# Mutating a nanobody against a bacterial DUF5655 domain-containing protein

Target sequence: MFTVDSLIAGKDPVVQRIYDRLIDVLAGLGPIGQDAKKTSIHLTAGEGGTAFAGVHPRRAGILLNVRTSAPIESPRVRKLEQVSRSRFHNEILLNAPEEVDAELAGWLGEAYGLSKPAD

Starting nanobody: EVQLVESGGGLVQPGGSLRLSCAASGVTLGDSIVGWFRQAPGKGREFVATHYIHNGKSRTNYADSVKGRFTISRDNAGNSVYLQMNSLRAEDTAVYYCLFIVFGSSGSDPVYTYWGQGTQVTVSS

This is the structural model for those sequences.
């Protein structure tokens, strides 16, 4: 069984600080599930929900994958992958806690909304 | 320094309505994420509603249990957030807390999370 702690253990302390800030911001978006995999943490809209983002801890940062219905138009996106007609994976590297900002929160909020079932 | 003060709670009959307010001082709302959580006796805090602004557009998110009955809104000029609660049920009984996640004017500025002190809502015959 993999845990968030095990994925961050041994990394630069900044990784934990970035992750903690990310979770603090996400708490304001709605219920959040944190599903630890072998090398990444899948962030879901509530328990058992669809993943709206993926967290890949790096030695001194976090590679964040945000799932959106349209490309994020920003130099912060280092890699864009179109997975289907209306699904995009946007990779953003976070090197410091302050990079978890209002702009990123907005993108995560859009991703969160897309991951929930239609009403 | 920063204070969030909830008001508008009280005792109400099932099917009734209440409007909660959250007034902020020491901080300006701006593009902050604002929200409401609630805590019933013996339970953890439960998400209720969130309002945020992205690309100049308002976005809202609601817990499934309150969709269609509750509406979050904000008044940036009055530095306040509201929760209109309609068709109240006994299971809505809880202490309601407002939440502000405040971002600086620059993307690199610190981010701060603030909680209010809570206001009691009791839905009972």
């Amino acid at each position: 069984m993999f845990t968030v702690d095990s994925l961050i253990a041994g990394k630069d302390p900044v990784v934990q600080r970035i992750y903690d800030r990310l979770i603090d911001v996400l708490a304001g978006l709605g219920p959040i599930g944190q599903d630890a995999k072998k090398t990444s943490i899948h962030l879901t809209a509530g328990e058992g929900g669809t993943a709206f983002a993926g967290v890949h801890p790096r030695r001194a940062g976090i590679l964040l994958n945000v799932r959106t219905s349209a490309p994020i138009e920003s130099p912060r996106v280092r890699k864009l992958e179109q997975v289907s007609r209306s699904r995009f994976h946007n990779e953003i590297l976070l090197n410091a806690p302050e990079e978890v900002d209002a702009e990123l929160a907005g993108w995560l909020g859009e991703a969160y909304g897309l991951s929930k079932p239609a009403d | 320094e920063v204070q969030l003060v909830e008001s508008g709670g009280g005792l109400v009959q099932p099917g009734g309505s209440l409007r909660l307010s959250c007034a902020a001082s020491g901080v300006t709302l701006g593009d902050s994420i604002v929200g409401w959580f609630r805590q019933a006796p013996g339970k953890g805090r439960e998400f209720v509603a969130t309002h945020y602004i992205h690309n100049g557009k308002s976005r809202t998110n609601y817990a499934d249990s309150v969709k269609g009955r509750f509406t979050i809104s904000r008044d940036n000029a009055g530095n306040s957030v509201y929760l209109q609660m309609n068709s109240l049920r006994a299971e809505d009984t809880a202490v309601y807390y407002c939440l502000f996640i405040v971002f600086g004017s620059s993307g690199s500025d610190p981010v701060y999370t603030y909680w209010g002190q809570g206001t009691q809502v009791t839905v009972s015959s």

The site is a mostly helical surface formed by target residues 21–31 and 100–116. It offers hydrophobic side chains (Val25, Leu29), small residues that leave the backbone exposed (Gly28, Ala102, Ala105, Gly106, Gly109) and charges (Arg21, Asp24, Glu110, Lys116). The nanobody meets it with its three CDR loops and part of its framework.

Every structure and binding outcome here is computed by a predictive model, not measured. Numbering is sequential along each chain and follows no antibody scheme. All mutations are in the binder, and each variant is built on and compared with the template, the best design so far.

## Y52F

What happens when Tyr52 in CDR2 loses its hydroxyl?

Result: The variant is predicted to bind better and becomes the template. Tyr52 packs against target Leu29 and Gly109 and hydrogen-bonds to the backbone of Gly109 and Glu110. Phe52 keeps the packing without those bonds, and binder Ile33 gains contact with Leu29. The ring seems to matter more than the hydroxyl, which may be costly to bury.

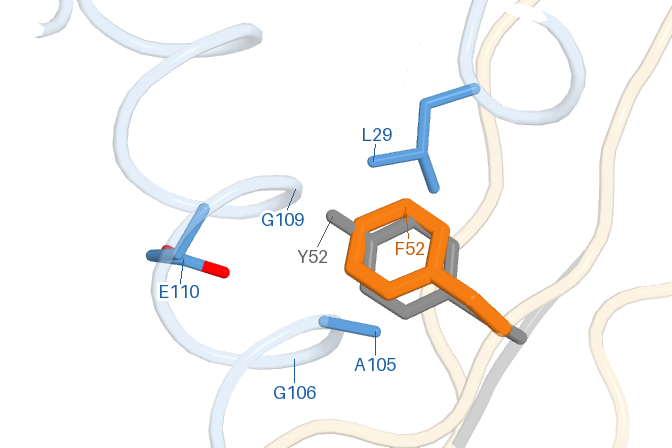
Y52F beside target Leu29, Gly109 and Glu110, with the old side chain gray, the new one orange and target residues blue. Each close-up shows one of several predicted models, with close polar atoms joined by dashes; the discussion ignores those that don't recur across predictions.

## I33F and V111L

How do larger hydrophobic residues fare at CDR1 position 33 and CDR3 position 111?

Result: The pair is predicted to impair binding severely. In the template, Ile33 rests on target Gly28 and Leu29, and Val111 on target Arg21 and Val25. The variant cannot be placed reliably on the target. Crowding is plausible, but neither mutation can be singled out.

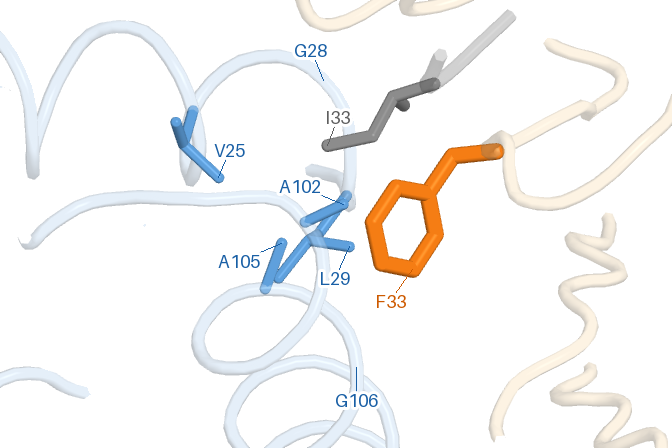
I33F with target Val25, Gly28, Leu29 and Ala102.

## D31W and V111W

What does tryptophan do in place of both Asp31 in CDR1 and Val111?

Result: This variant is inferior by the score. Asp31 lies against target Ala102, which Trp31 only grazes. Trp111 keeps valine's contacts with target Arg21 and Val25 and adds Asp24. The wider reach brings no net gain, though either mutation could be responsible.

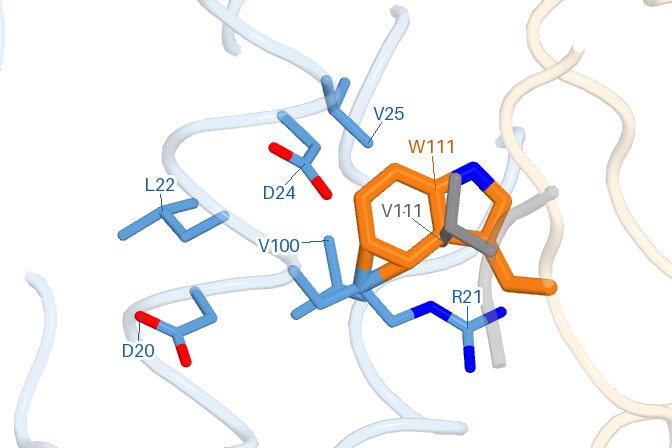
V111W with target Arg21, Asp24 and Val25.

## F103I

How does isoleucine compare with Phe103 in CDR3?

Result: The variant is predicted to bind far worse. Phe103 covers target Val25, Asp101, Ala102 and Ala105, whereas Ile103 yields no dependable model of the complex. Hydrophobicity alone appears insufficient, perhaps because a branched chain cannot cover this patch as a flat ring does.

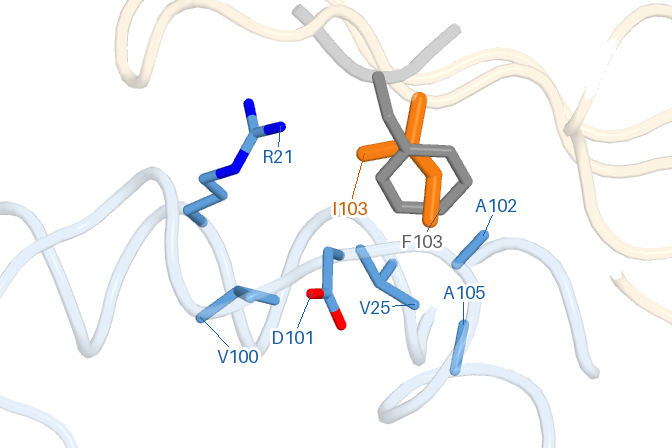
F103I with target Val25, Asp101, Ala102 and Ala105.

## F52T

What follows when Phe52 becomes a small, polar threonine?

Result: The mutation is predicted to impair binding. Thr52 gives up the ring's contacts with target Leu29 and Gly109 and meets Ala102 as the binder shifts. Binder Ile33 and Phe47 also leave Leu29, although Phe37 reaches it. The ring probably helps seat the binder over this leucine.

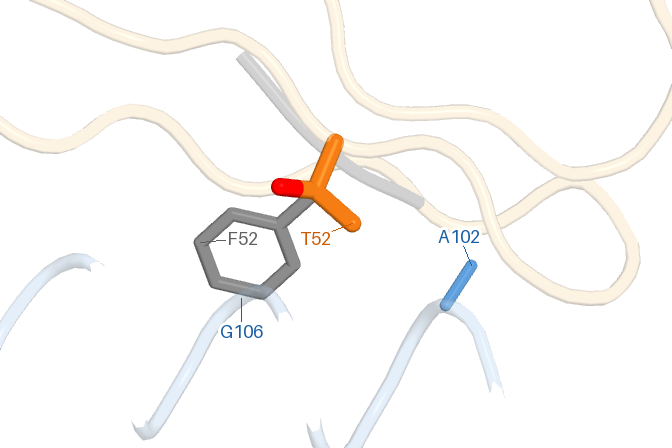
F52T with target Ala102 and Gly106, the old binder overlaid on the new pose.

## F103Q

How does glutamine fare at position 103?

Result: It is far inferior by the score. Phenylalanine's packing around target Val25, Ala102 and Ala105 gives way to an uncertain binding arrangement. A flexible, polar amide is probably a poor match for these nonpolar side chains.

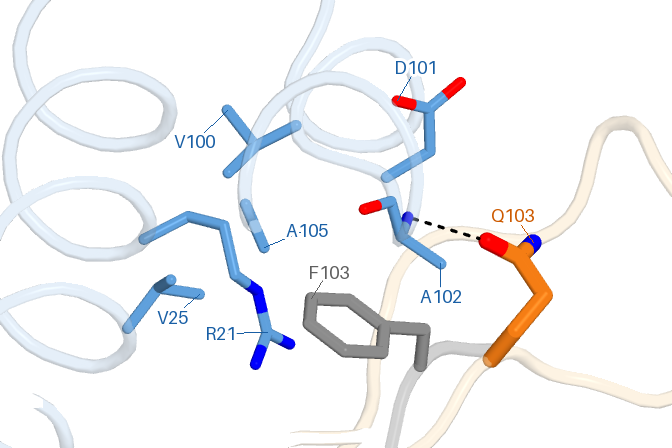
F103Q with target Val25, Asp101, Ala102 and Ala105.

## R59Y

What is the effect of exchanging Arg59 in CDR2 for tyrosine?

Result: The variant is predicted to bind worse. Arg59 forms a salt bridge with target Glu110. Tyr59 packs against that glutamate and hydrogen-bonds to it, while binder His54 loses its packing there. A neutral hydrogen bond seems a weak substitute for the charge pair.

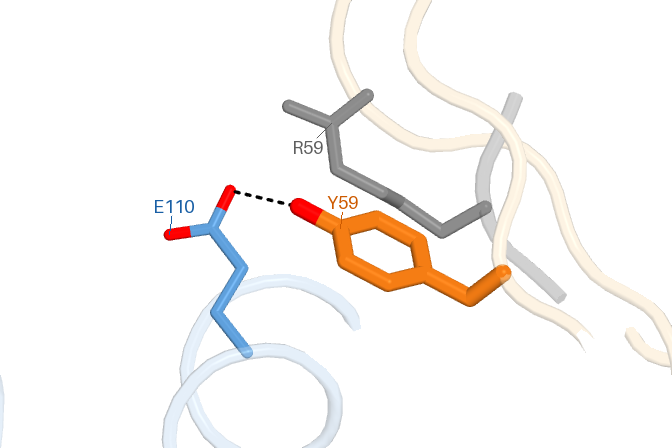
R59Y with target Glu110.

## H54Y and S58G

What happens in CDR2 when His54 becomes tyrosine and Ser58 becomes glycine?

Result: The pair is predicted to improve binding, and both mutations join Y52F in the template. His54 touches target Gly106, Trp107 and Glu110, hydrogen-bonding to the last. Tyr54 keeps only the packing on Gly106 and Glu110. Position 58 makes no persistent contact before or after.

The binder shifts, and its Gly107 forms backbone hydrogen bonds with target Ala102 and Glu103. Binder Thr50 moves its hydrogen bond from the backbone of target Gly28 to that of Leu29. This repositioning may explain the gain, but the variant cannot divide the credit between its mutations.

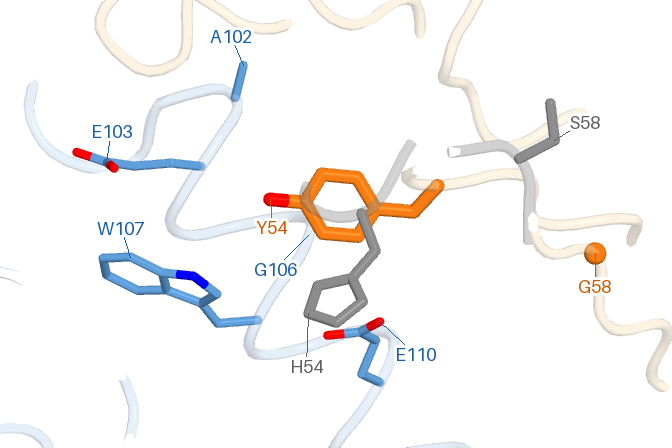
H54Y and S58G with target Ala102, Glu103, Gly106, Trp107 and Glu110.

## V111Y and Y112S

How does CDR3 respond to tyrosine at 111 and serine at 112?

Result: The variant is inferior by the score. Val111 now packs on target Val25, Asp101 and Ala102 and makes a backbone hydrogen bond to Arg21. Tyr111 merely lies against Arg21, which position 112 only brushes in either form. The lost valine contacts are a likely cause, though the mutations are not separated here.

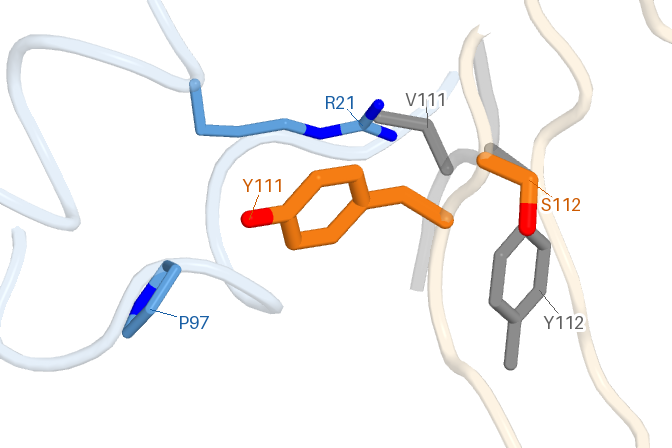
V111Y and Y112S with target Arg21 and Pro97, the old binder overlaid on the new pose.

## P110G and V111Y

What if Tyr111 is instead paired with glycine in place of Pro110?

Result: This combination is predicted to bind much worse. Pro110 has no lasting target contact, and Gly110 hardly reaches target Arg21 and Glu98. Tyr111 hydrogen-bonds to target Asp24 and the Arg21 backbone and touches Val25, but leaves Asp101 and Ala102. The binder shifts, and its Ile101 loses Val25. A looser loop and a bulkier side chain may both contribute.

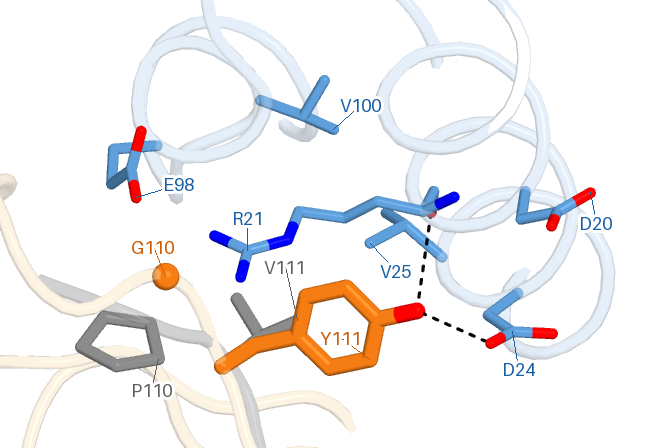
P110G and V111Y with target Arg21, Asp24, Val25 and Glu98, the old binder overlaid on the new pose.

## F103G

What happens when position 103 has no side chain?

Result: Binding is predicted to be greatly impaired. Phe103 packs on target Ala102 and Ala105 in this template, while Gly103 holds no stable contact. The pose changes, and binder Gly107 and Asp109 lose their backbone hydrogen bonds to Ala102. With the isoleucine and glutamine results, this suggests that the ring anchors CDR3.

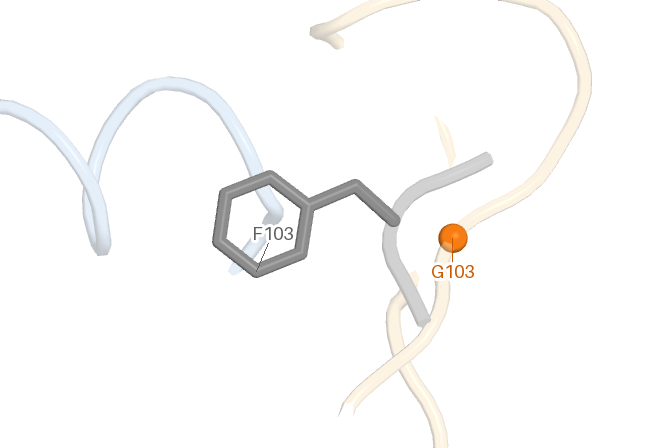
F103G, the old binder overlaid on the new pose, with no target residue near enough to draw.

## S108P and Y112R

How do proline at 108 and arginine at 112 affect CDR3?

Result: The variant is far inferior by the score. Ser108 grazes target Asp101, and Pro108 grazes Glu98. Arg112 loses tyrosine's faint contact with target Arg21. These small changes do not explain the drop. The effect may be indirect, since binder Gly107 loses its bond to target Ala102 and binder Ile101 leaves Val25.

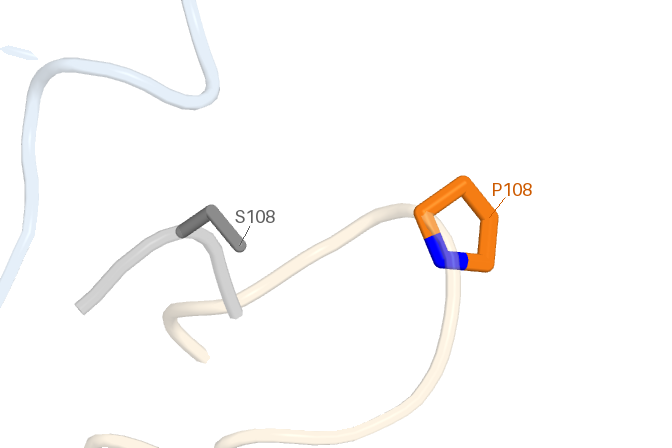
S108P, the old binder overlaid on the new pose, with no target residue near enough to draw.

## I101K

What does a positive charge do in place of Ile101 in CDR3?

Result: The variant is predicted to bind far worse. Ile101 packs on target Val25. Lys101 instead touches target Gly28 and forms a salt bridge and a hydrogen bond with Asp24, while binder Gly107 loses both backbone bonds. The new charge pair apparently cannot repay the lost hydrophobic packing and backbone pairing.

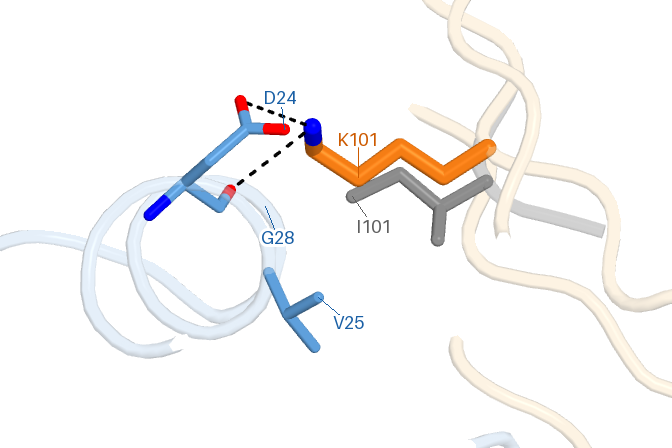
I101K with target Asp24, Val25 and Gly28.

## V111Y

What does tyrosine at 111 do on its own?

Result: It is predicted to impair binding sharply. Tyr111 lies against target Arg21 and Glu98, giving up valine's backbone hydrogen bond and its packing on Val25, Asp101 and Ala102. Every larger residue tried here appears in an inferior variant, and this isolated change suggests that the position suits a compact side chain.

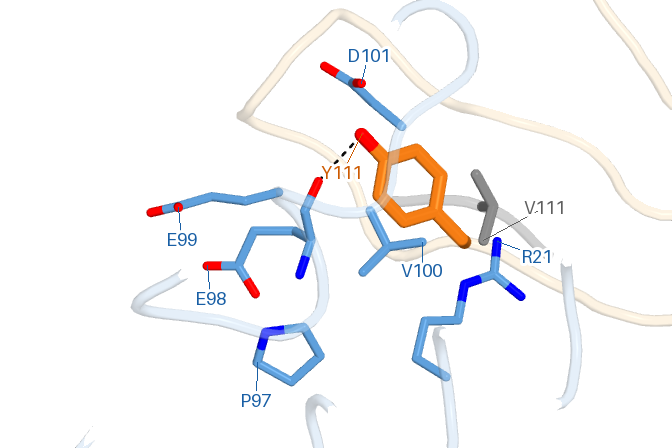
V111Y with target Arg21, Glu98 and Asp101, the old binder overlaid on the new pose.

## Y54H

What happens if position 54 returns to histidine while Gly58 stays?

Result: The variant is predicted to bind much worse. Tyr54 packs on target Gly106 and Glu110, whereas His54 meets Gly106 and Ala102. Binder Gly107 loses its backbone bonds, and binder Ile101 leaves Val25. Tyrosine therefore matters in this template, perhaps by holding the pose that lets CDR3 engage. Whether Gly58 helps alongside it remains untested.

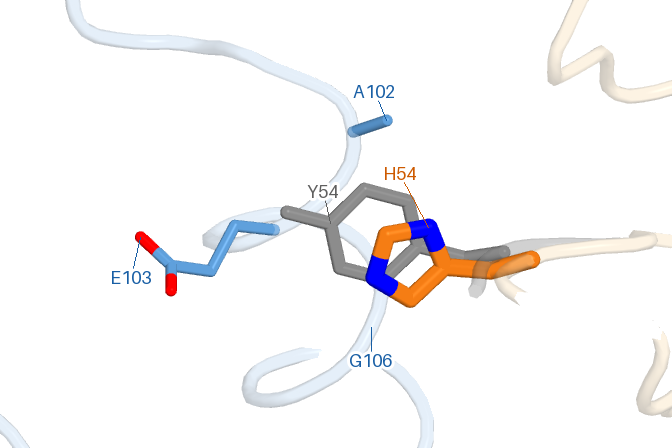
Y54H with target Ala102, Glu103 and Gly106, the old binder overlaid on the new pose.

## S108G

What is the effect of trimming Ser108 to glycine?

Result: Predicted binding is essentially unchanged, and the template keeps its serine. Both residues only skim target Asp101, so this side chain seems to contribute little.

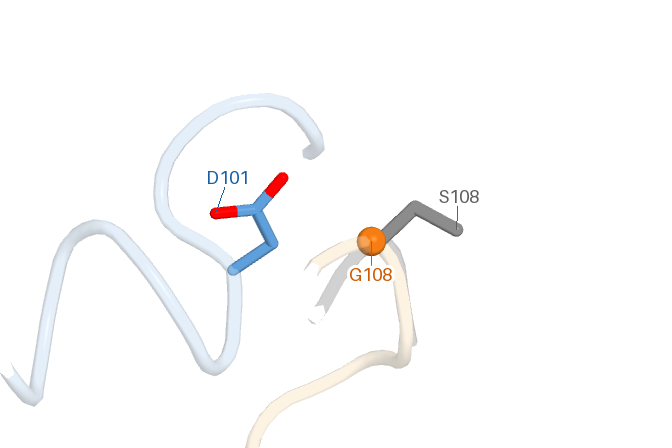
S108G with target Asp101.

## The final design

The best design carries Y52F, H54Y and S58G. It is predicted to bind far better than the starting nanobody, with moderate confidence in the modelled interface.

Final sequence: EVQLVESGGGLVQPGGSLRLSCAASGVTLGDSIVGWFRQAPGKGREFVATHFIYNGKGRTNYADSVKGRFTISRDNAGNSVYLQMNSLRAEDTAVYYCLFIVFGSSGSDPVYTYWGQGTQVTVSS

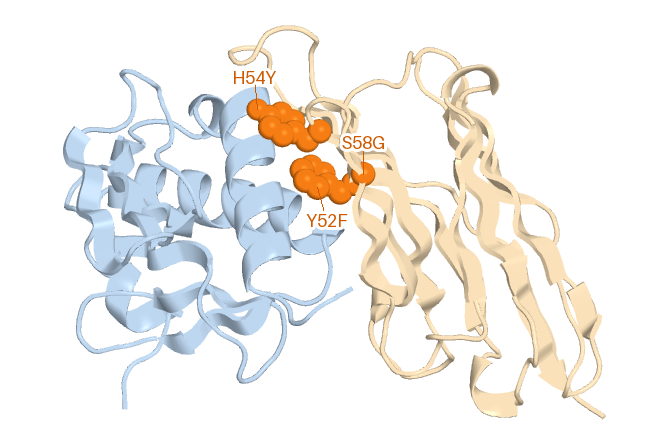
The whole final complex, with the target pale blue, the binder pale orange and side chains that differ from the start as orange spheres.

## What this target wants from a binder

The predictions favor aromatic rings against the target's small helical residues: binder Phe52 over Leu29, Gly106 and Gly109, Tyr54 over Gly106 and Glu110, and Phe103 over Ala102 and Ala105. Around target Val25, they favor the aliphatic binder residues Ile101 and Val111.

Backbone hydrogen bonds from binder Gly107 and Asp109 to the target's Ala102 region accompany the best pose. Binder Ile33, Phe47, Thr50 and Asn61 also meet target residues 28–31, though none is mutated alone. Arginine is preferred to tyrosine at binder position 59, but it ends up against target Gly113, so its earlier salt bridge may not be essential.

The predictions argue against removing the rings at binder positions 52 and 103, restoring histidine at 54, charging 101 or enlarging 111. On this surface, a new hydrogen bond or salt bridge is not expected to make up for lost close packing.